Researcher: This site on the HNH domain-containing protein from Chryseobacterium artocarpi mixes charged side chains, exposed backbone and small hydrophobic patches. How does an antibody Fv satisfy the polar groups while covering the greasy ones?

The target is: MDSPEWKAKRQLVFERDENLCQECKSAPAFHVHHLTYANIFNEKLEDLLSVCAECHSKIHHQELMDKINSLKERK

The starting heavy and light chains are: VH: EVQLQESGPSLVKPSQTLSLTCSVTGVSITSYAGNWIRKFPGNKFEYMGYILNPRNIKYNPSLKSRISFTRDTSKNQFYLKLNSVTTEDTATYYCAIGKPGIWGAGTTVTVSS VL: DVVMTQSPVSLPVSLGDQASISCRSSQSLLALYGRNFLHWFLQKPGQSPKLLIYKASNRESGVPDRFSGSGSGTDFTFKISRVEAEDLGVYFCFQNYANPYTFGGGTKLEIK

Computed backbone of the complex, before any changes:
Amino acid sequence: MDSPEWKAKRQLVFERDENLCQECKSAPAFHVHHLTYANIFNEKLEDLLSVCAECHSKIHHQELMDKINSLKERK
Amino acid sequence: EVQLQESGPSLVKPSQTLSLTCSVTGVSITSYAGNWIRKFPGNKFEYMGYILNPRNIKYNPSLKSRISFTRDTSKNQFYLKLNSVTTEDTATYYCAIGKPGIWGAGTTVTVSS
Amino acid sequence: DVVMTQSPVSLPVSLGDQASISCRSSQSLLALYGRNFLHWFLQKPGQSPKLLIYKASNRESGVPDRFSGSGSGTDFTFKISRVEAEDLGVYFCFQNYANPYTFGGGTKLEIK
């Protein structure tokens, strides 16, 4: 994810989003989050979202908890 | 504990500039956009805008010609100036951070001659 | 501006009743991938607003599970499954999808 192409795309996303977290609308953006991985390595800008550190952490935590709960329900 | 407190005058004469300070403790103002919201008599809220940093400020277009936001990160404060006030600017003014999820207690400002 | 219309304006209830509040926006608040930028606040007498529900259906930390939100696009509903005395006050919907961000007119929840 550190290719020159990715770094350029990342900047376009931050510029589109005016460096504001688009998940909470209340903090500076530090990460680009994939809303989908369907187009990985050829990502469309609409699939990418500027997020702050707090929202990035919450999203990853929630994704982990969803996976854990999914495994529990397979009894 | 995160706390916000508004401070400034409670009475301003028409045509003057209203200046308010939001003092923040418990978190750095650099971590959140600073919001200003006011509540008119009759329970009507108006979102006035936010400051994320000096290069990223968003104003309510209805106020754009009269309003400005600044901040001082060393004092952990952000500020509101509203020029050319009229009696229609009489309201309770709140500062907030978060979604906005954390609000100050509010300060009531009356515009009267 | 996005106009946020709440109904009812006043909602008298008995303690233990269900309560339901509607909020309609003049334009869609739905972003891609199901993200609705609609939020619900409660302001109790003499207090600052408190966020209860964010992005239509997510309960803020520390908010009891008797509070819930639903809806998408232009039509949103806030519900309290069993009203308690601490729930009385004025409820507001708020959108931060489009500038200027706007609030609904409020719904006063009160004991009949």

Modeller: Every structure and outcome here is a computed prediction, not a measurement. Numbering runs sequentially along each chain, with no antibody scheme.

Researcher: Does the binder do better with L to Y at heavy position 52 and F to Y at light position 37?

Modeller: Heavy L52 rests against target L20, A27 and P28, and light F37 against target K25. Predicted binding is far worse, so the starting design stays. No reliable pose emerges; crowding is plausible, but I cannot single out either substitution.

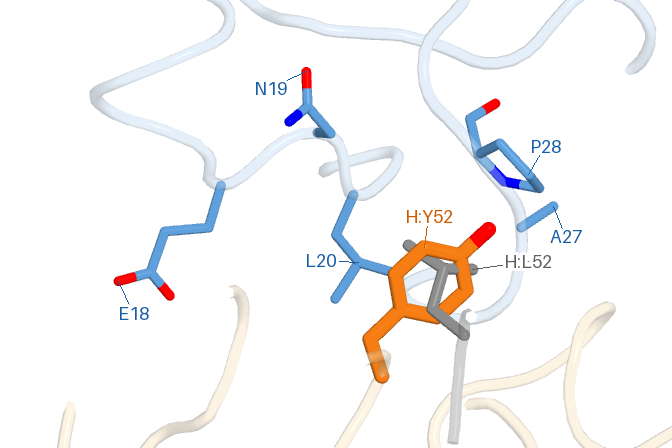
L to Y at heavy position 52, old side chain gray and new orange, with target E18, N19, L20, A27 and P28 in blue. The close-ups each come from a single predicted structure, whose polar contacts are dashed; only those that persist from model to model count as bonds in the text.

Researcher: What happens with K to Y at heavy position 58 and Y to W at light position 101?

Modeller: Heavy K58 forms a salt bridge with target E18, while light Y101 grazes target K25. Predicted binding weakens, and both are dropped. The pose is uncertain, though losing the charge pair may contribute.

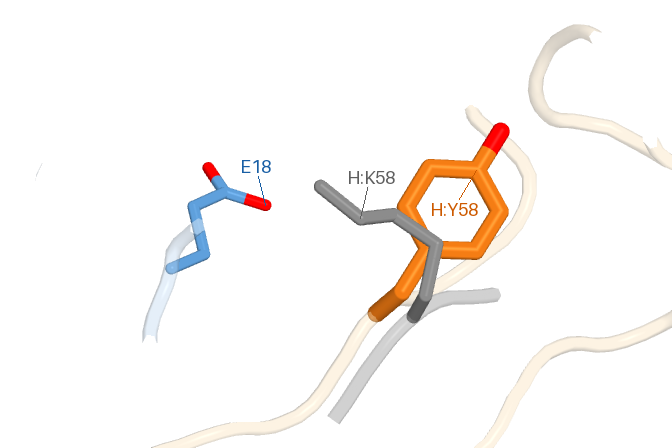
K to Y at heavy position 58, with target E18.

Researcher: Does N to L at light position 96 make a tighter or looser binder?

Modeller: The asparagine lies against target K25 and hydrogen-bonds to it through backbone. The prediction is tighter, making this the best design so far. Leucine keeps both contacts, while heavy N56 loses its bond to the target E18 backbone. The contacts don't explain the gain.

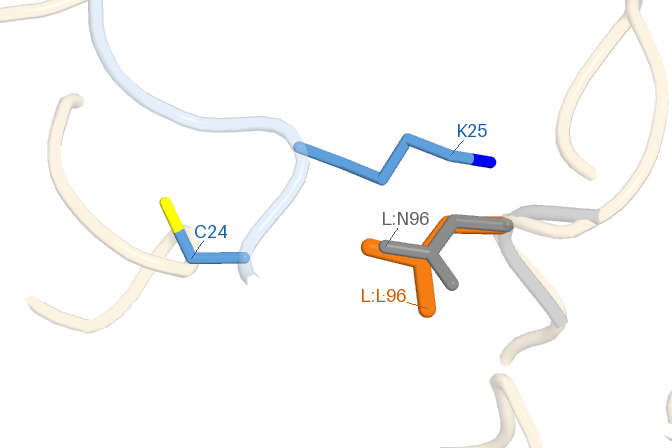
N to L at light position 96, with target C24 and K25.

Researcher: What would you anticipate from G to L at heavy position 34 and G to F at heavy position 98?

Modeller: Heavy G34 has no lasting target contact, and G98 only brushes target S26. An improvement is predicted, and both carry forward. Neither adds direct contact, but heavy K99 gains a backbone hydrogen bond to target S26, while approaching the like-charged target K58. Replacing flexible glycines may steady the loops.

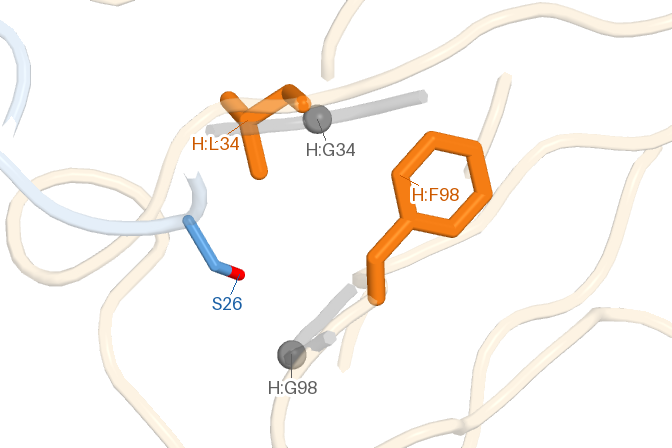
G to L at heavy position 34 and G to F at heavy position 98, with target S26.

Researcher: Are Y to F at heavy position 32 and L to V at heavy position 52 likely to be harmful?

Modeller: Heavy Y32 skims target S26, A27 and P28; heavy L52 meets target N19, L20 and P28. They are predicted to be neutral and are not kept. Valine retains only the P28 packing, perhaps offset by heavy N56 regaining its bond to target E18.

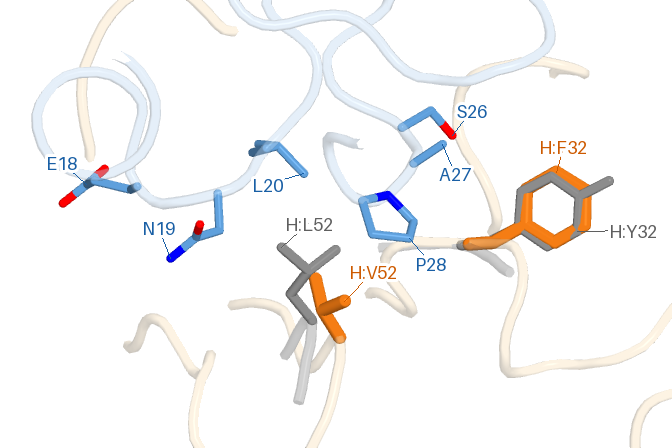
Y to F at heavy position 32 and L to V at heavy position 52, with target N19, L20, S26 and P28.

Researcher: Is binding better with A to F at heavy position 33?

Modeller: The alanine nestles against target S26, their backbones hydrogen-bonded. The prediction is far worse, so alanine stays. There is no dependable pose; such a close backbone approach probably leaves no room for a ring.

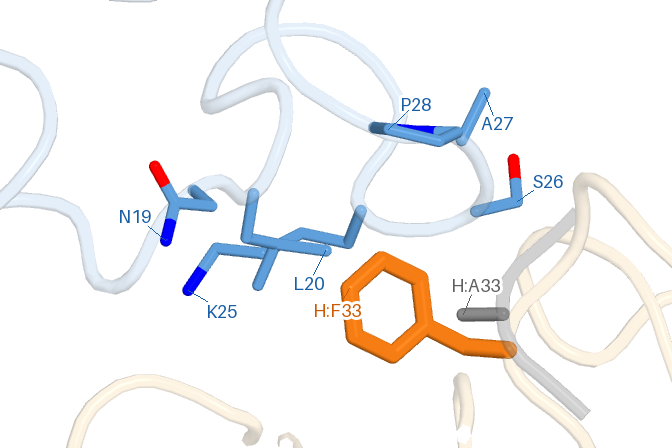
A to F at heavy position 33, with target K25, S26, A27 and P28.

Researcher: What happens with S to F at heavy position 31 and L to W at light position 32?

Modeller: Heavy S31 grazes target S26, A27 and P28, and light L32 just reaches target E46. Predicted binding improves, and both join the best design so far. Heavy F31 meets target F30, while light W32 spreads across target R16, L35 and E46. Light Y33 leaves target L35 to pack and hydrogen-bond with Q22, and heavy K99 loses its bond to target S26. The larger rings plausibly cover more surface.

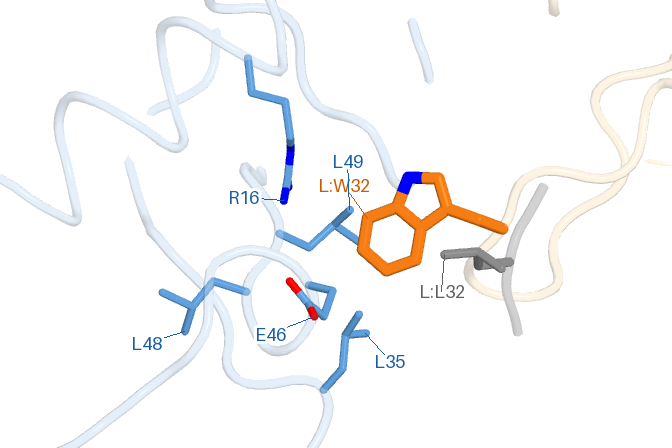
L to W at light position 32, with target R16, L35 and E46, the old binder overlaid on the new pose.

Researcher: Tighter or looser with Y to I at heavy position 50?

Modeller: The tyrosine leans on target L20. Modelled binding is looser, so it stays. Isoleucine scarcely reaches target L20 and K25, and heavy K99 exchanges packing on target C24 for a backbone bond to S26. That wider rearrangement may be the cost.

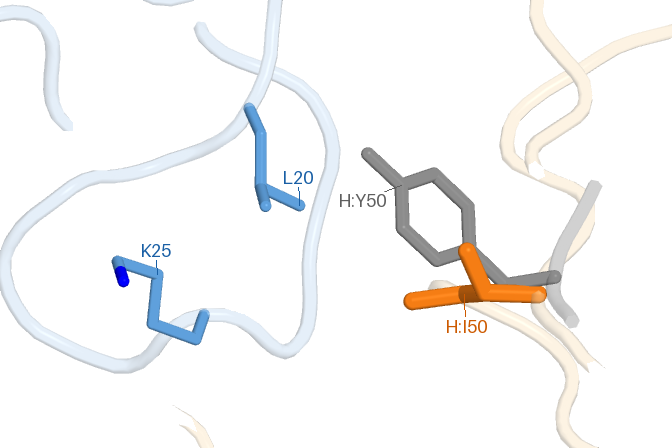
Y to I at heavy position 50, with target L20 and K25.

Researcher: What would you expect from Y to R at heavy position 50, replacing that same ring against target L20?

Modeller: Essentially no predicted change, and it is not adopted. Arginine only brushes L20. Heavy N56 shifts from target N19 to E18, heavy F98 and K99 gain backbone bonds to target S26, and light L96 loses packing on target K25. Gains and losses may cancel.

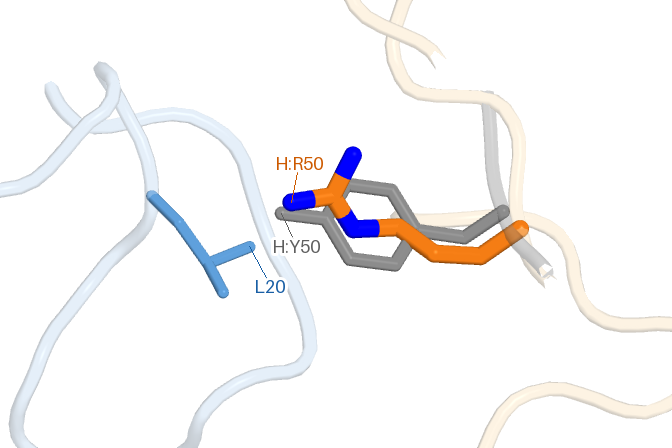
Y to R at heavy position 50, with target L20.

Researcher: Would K to Q at heavy position 58 and Y to K at light position 33 do harm?

Modeller: Heavy K58 pairs with target E18; light Y33 hydrogen-bonds to target Q22 and lies against Q22 and L49. Severe harm is predicted, so neither is kept. Glutamine makes no steady contact, the new lysine packs against target L35 and bonds to its backbone, and light W32 loses target R16 and E46. Disrupting two regions probably compounds the damage.

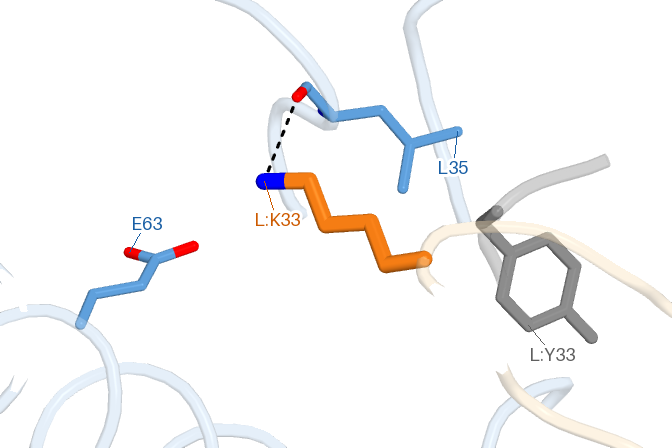
Y to K at light position 33, with target L35 and E63, the old binder overlaid on the new pose.

Researcher: Does Y to V at heavy position 50, beside target L20, give better binding?

Modeller: No, predicted binding is worse, and tyrosine remains. Valine has no stable contact, heavy L52 loses target P28, and heavy K99 again trades target C24 for S26. Valine and isoleucine both branch near the backbone, which may disturb their neighbours.

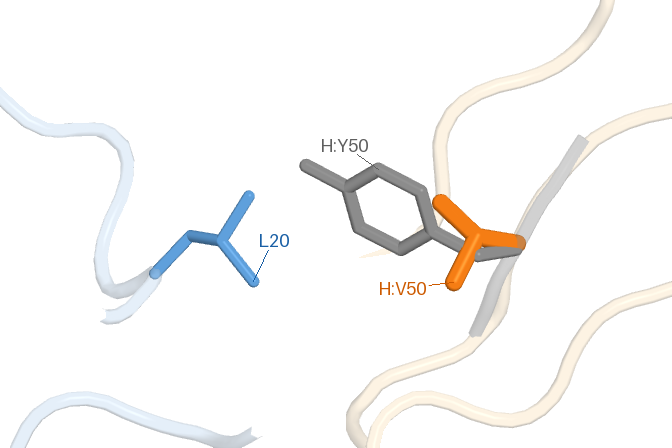
Y to V at heavy position 50, with target L20.

Researcher: What happens with T to I at heavy position 30 and Y to F at light position 101?

Modeller: Heavy T30 grazes target P28, and light Y101 grazes target L20 and K25. Predicted binding is roughly unchanged; neither carries forward. Isoleucine stays peripheral and phenylalanine makes no lasting contact, suggesting that neither hydroxyl matters much.

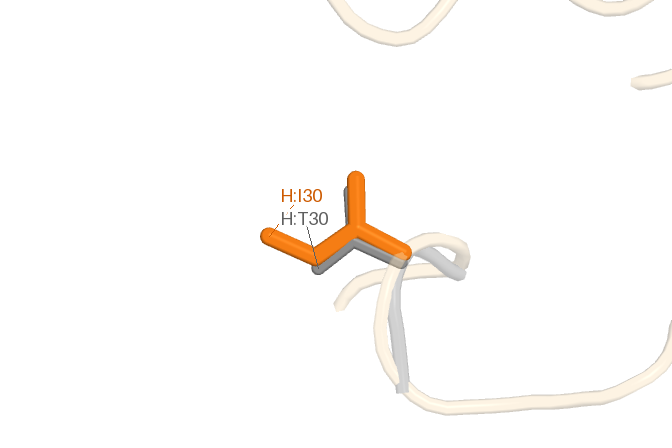
T to I at heavy position 30, with no target residue close enough to draw.

Researcher: Is a variant with K to R at heavy position 58 and Y to I at light position 33 tighter or looser?

Modeller: The lysine holds target E18, and the tyrosine target Q22 and L49. It is predicted to be looser and is set aside. Arginine preserves the salt bridge, while isoleucine keeps only L49. Losing the Q22 hydrogen bonds is the likelier cause, though not isolated.

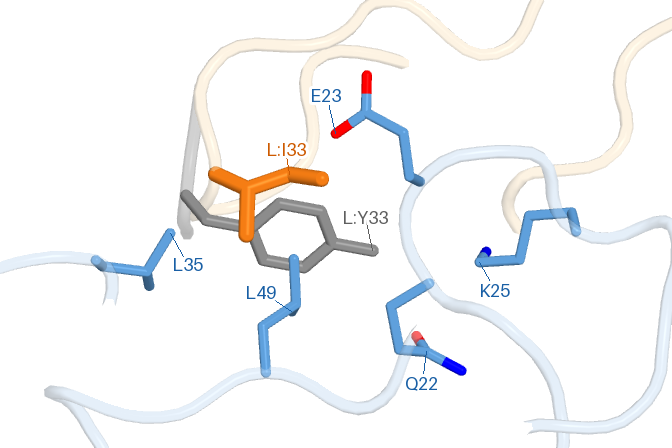
Y to I at light position 33, with target Q22 and L49.

Researcher: What would you anticipate from T to M at heavy position 30, where threonine just reaches target P28?

Modeller: Essentially no change in computed binding, so threonine stays. Methionine makes the same glancing contact, probably too marginal to matter.

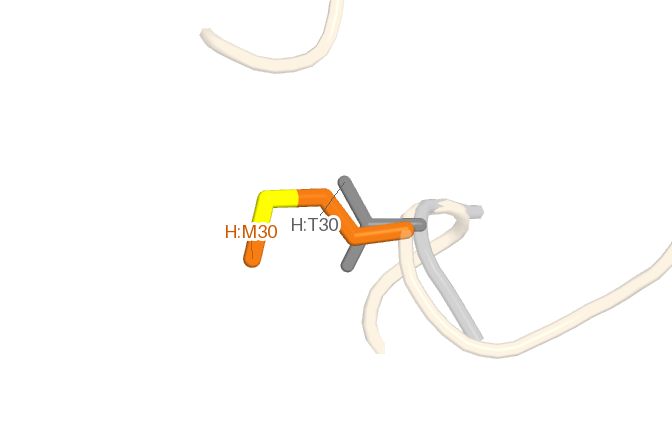
T to M at heavy position 30, with no target residue near enough to show.

Researcher: Are F to V at heavy position 31 and Y to H at light position 101 likely to hurt?

Modeller: Heavy F31 rests on target F30; light Y101 skims target L20 and K25. The prediction is neutral, and neither is kept. Valine only brushes target A27 and P28, histidine has no steady contact, and light L96 loses its bond to target K25. The F30 contact therefore seems dispensable.

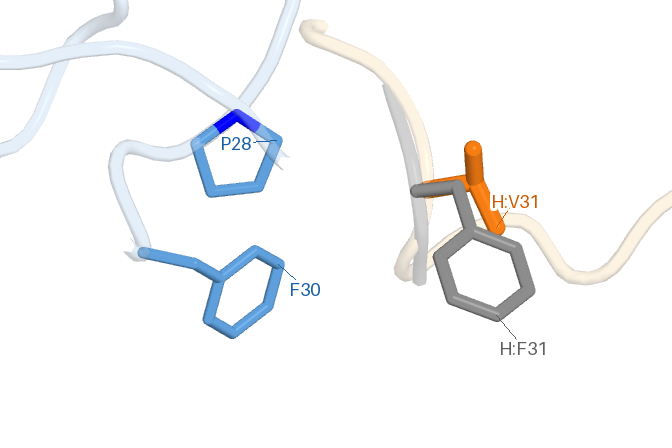
F to V at heavy position 31, with target P28 and F30.

Researcher: Is binding better with Y to N at heavy position 50 and Y to R at light position 101?

Modeller: Heavy Y50 covers target L20, and light Y101 lightly touches target L20 and K25. Predicted binding is about the same, so both remain. Asparagine loses contact, arginine bonds to the target K25 backbone, and heavy L52 and N56 leave target N19, with N56 bonding to target E18 instead. The new bonds may compensate.

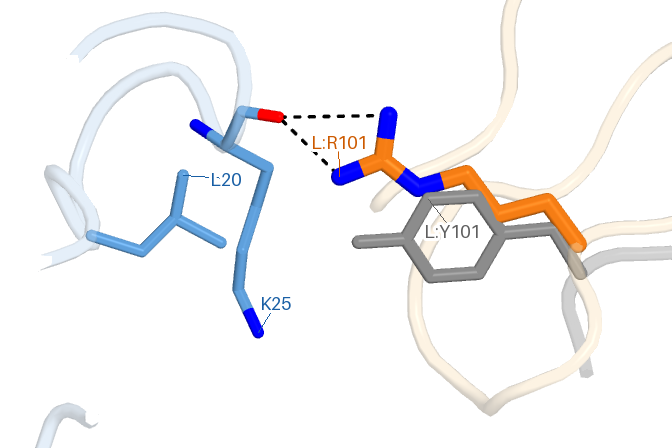
Y to R at light position 101, with target L20 and K25.

Researcher: What happens with L to D at light position 96 and Y to R at light position 101?

Modeller: Light L96 packs and bonds with target K25, while light Y101 grazes it and target L20. Modelled binding is roughly unchanged, and neither is adopted. Aspartate keeps leucine's contacts, and arginine again bonds to the K25 backbone. In this pairing, light position 96 apparently need not be hydrophobic.

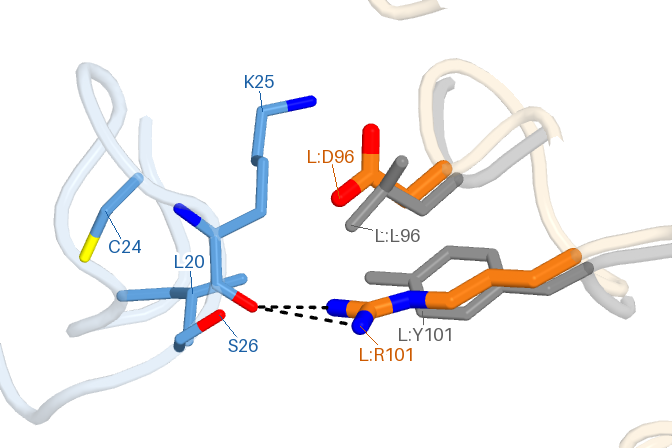
L to D at light position 96 and Y to R at light position 101, with target L20, C24, K25 and S26.

Researcher: Which design is best overall?

Modeller: The one carrying heavy F31, L34 and F98 with light W32 and L96. It is predicted to bind far better than the start, with moderate confidence in the interface.

Its sequence is: VH: EVQLQESGPSLVKPSQTLSLTCSVTGVSITFYALNWIRKFPGNKFEYMGYILNPRNIKYNPSLKSRISFTRDTSKNQFYLKLNSVTTEDTATYYCAIFKPGIWGAGTTVTVSS VL: DVVMTQSPVSLPVSLGDQASISCRSSQSLLAWYGRNFLHWFLQKPGQSPKLLIYKASNRESGVPDRFSGSGSGTDFTFKISRVEAEDLGVYFCFQLYANPYTFGGGTKLEIK

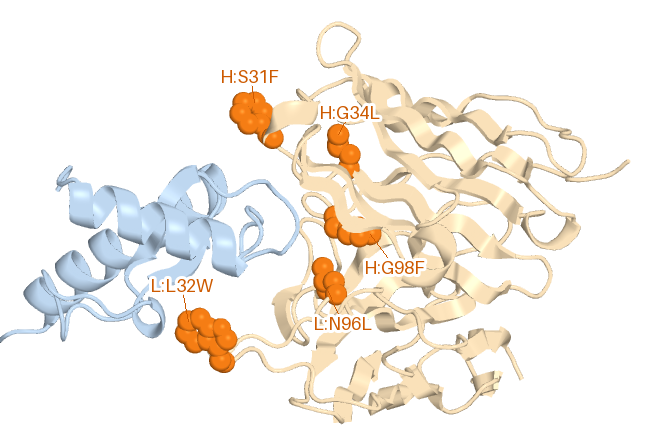
The final complex, target pale blue and binder pale orange, with side chains changed from the start as orange spheres.

Researcher: What does this target want from a binder?

Modeller: The predictions favor a close fit around the target loop from E18 to P28. That means small heavy A33 for backbone pairing with target S26, and positive charges at heavy 58 for target E18 and at light 35 and 55 for target E23. Hydrophobic heavy L52 covers target P28, light F37 and L96 flank target K25, and light Y33 offers target Q22 both a ring and hydrogen bonds.

They also favor a broad ring at light 32 and larger residues replacing glycine at heavy 34 and 98, although those gains come from paired substitutions. Heavy 30 and 31 and light 101 look fairly tolerant. The predictions argue against bulk at heavy 33 and valine or isoleucine at heavy 50 and, less directly, against tyrosines at heavy 52 and light 37 together, losing the charge at heavy 58, or giving up light Y33.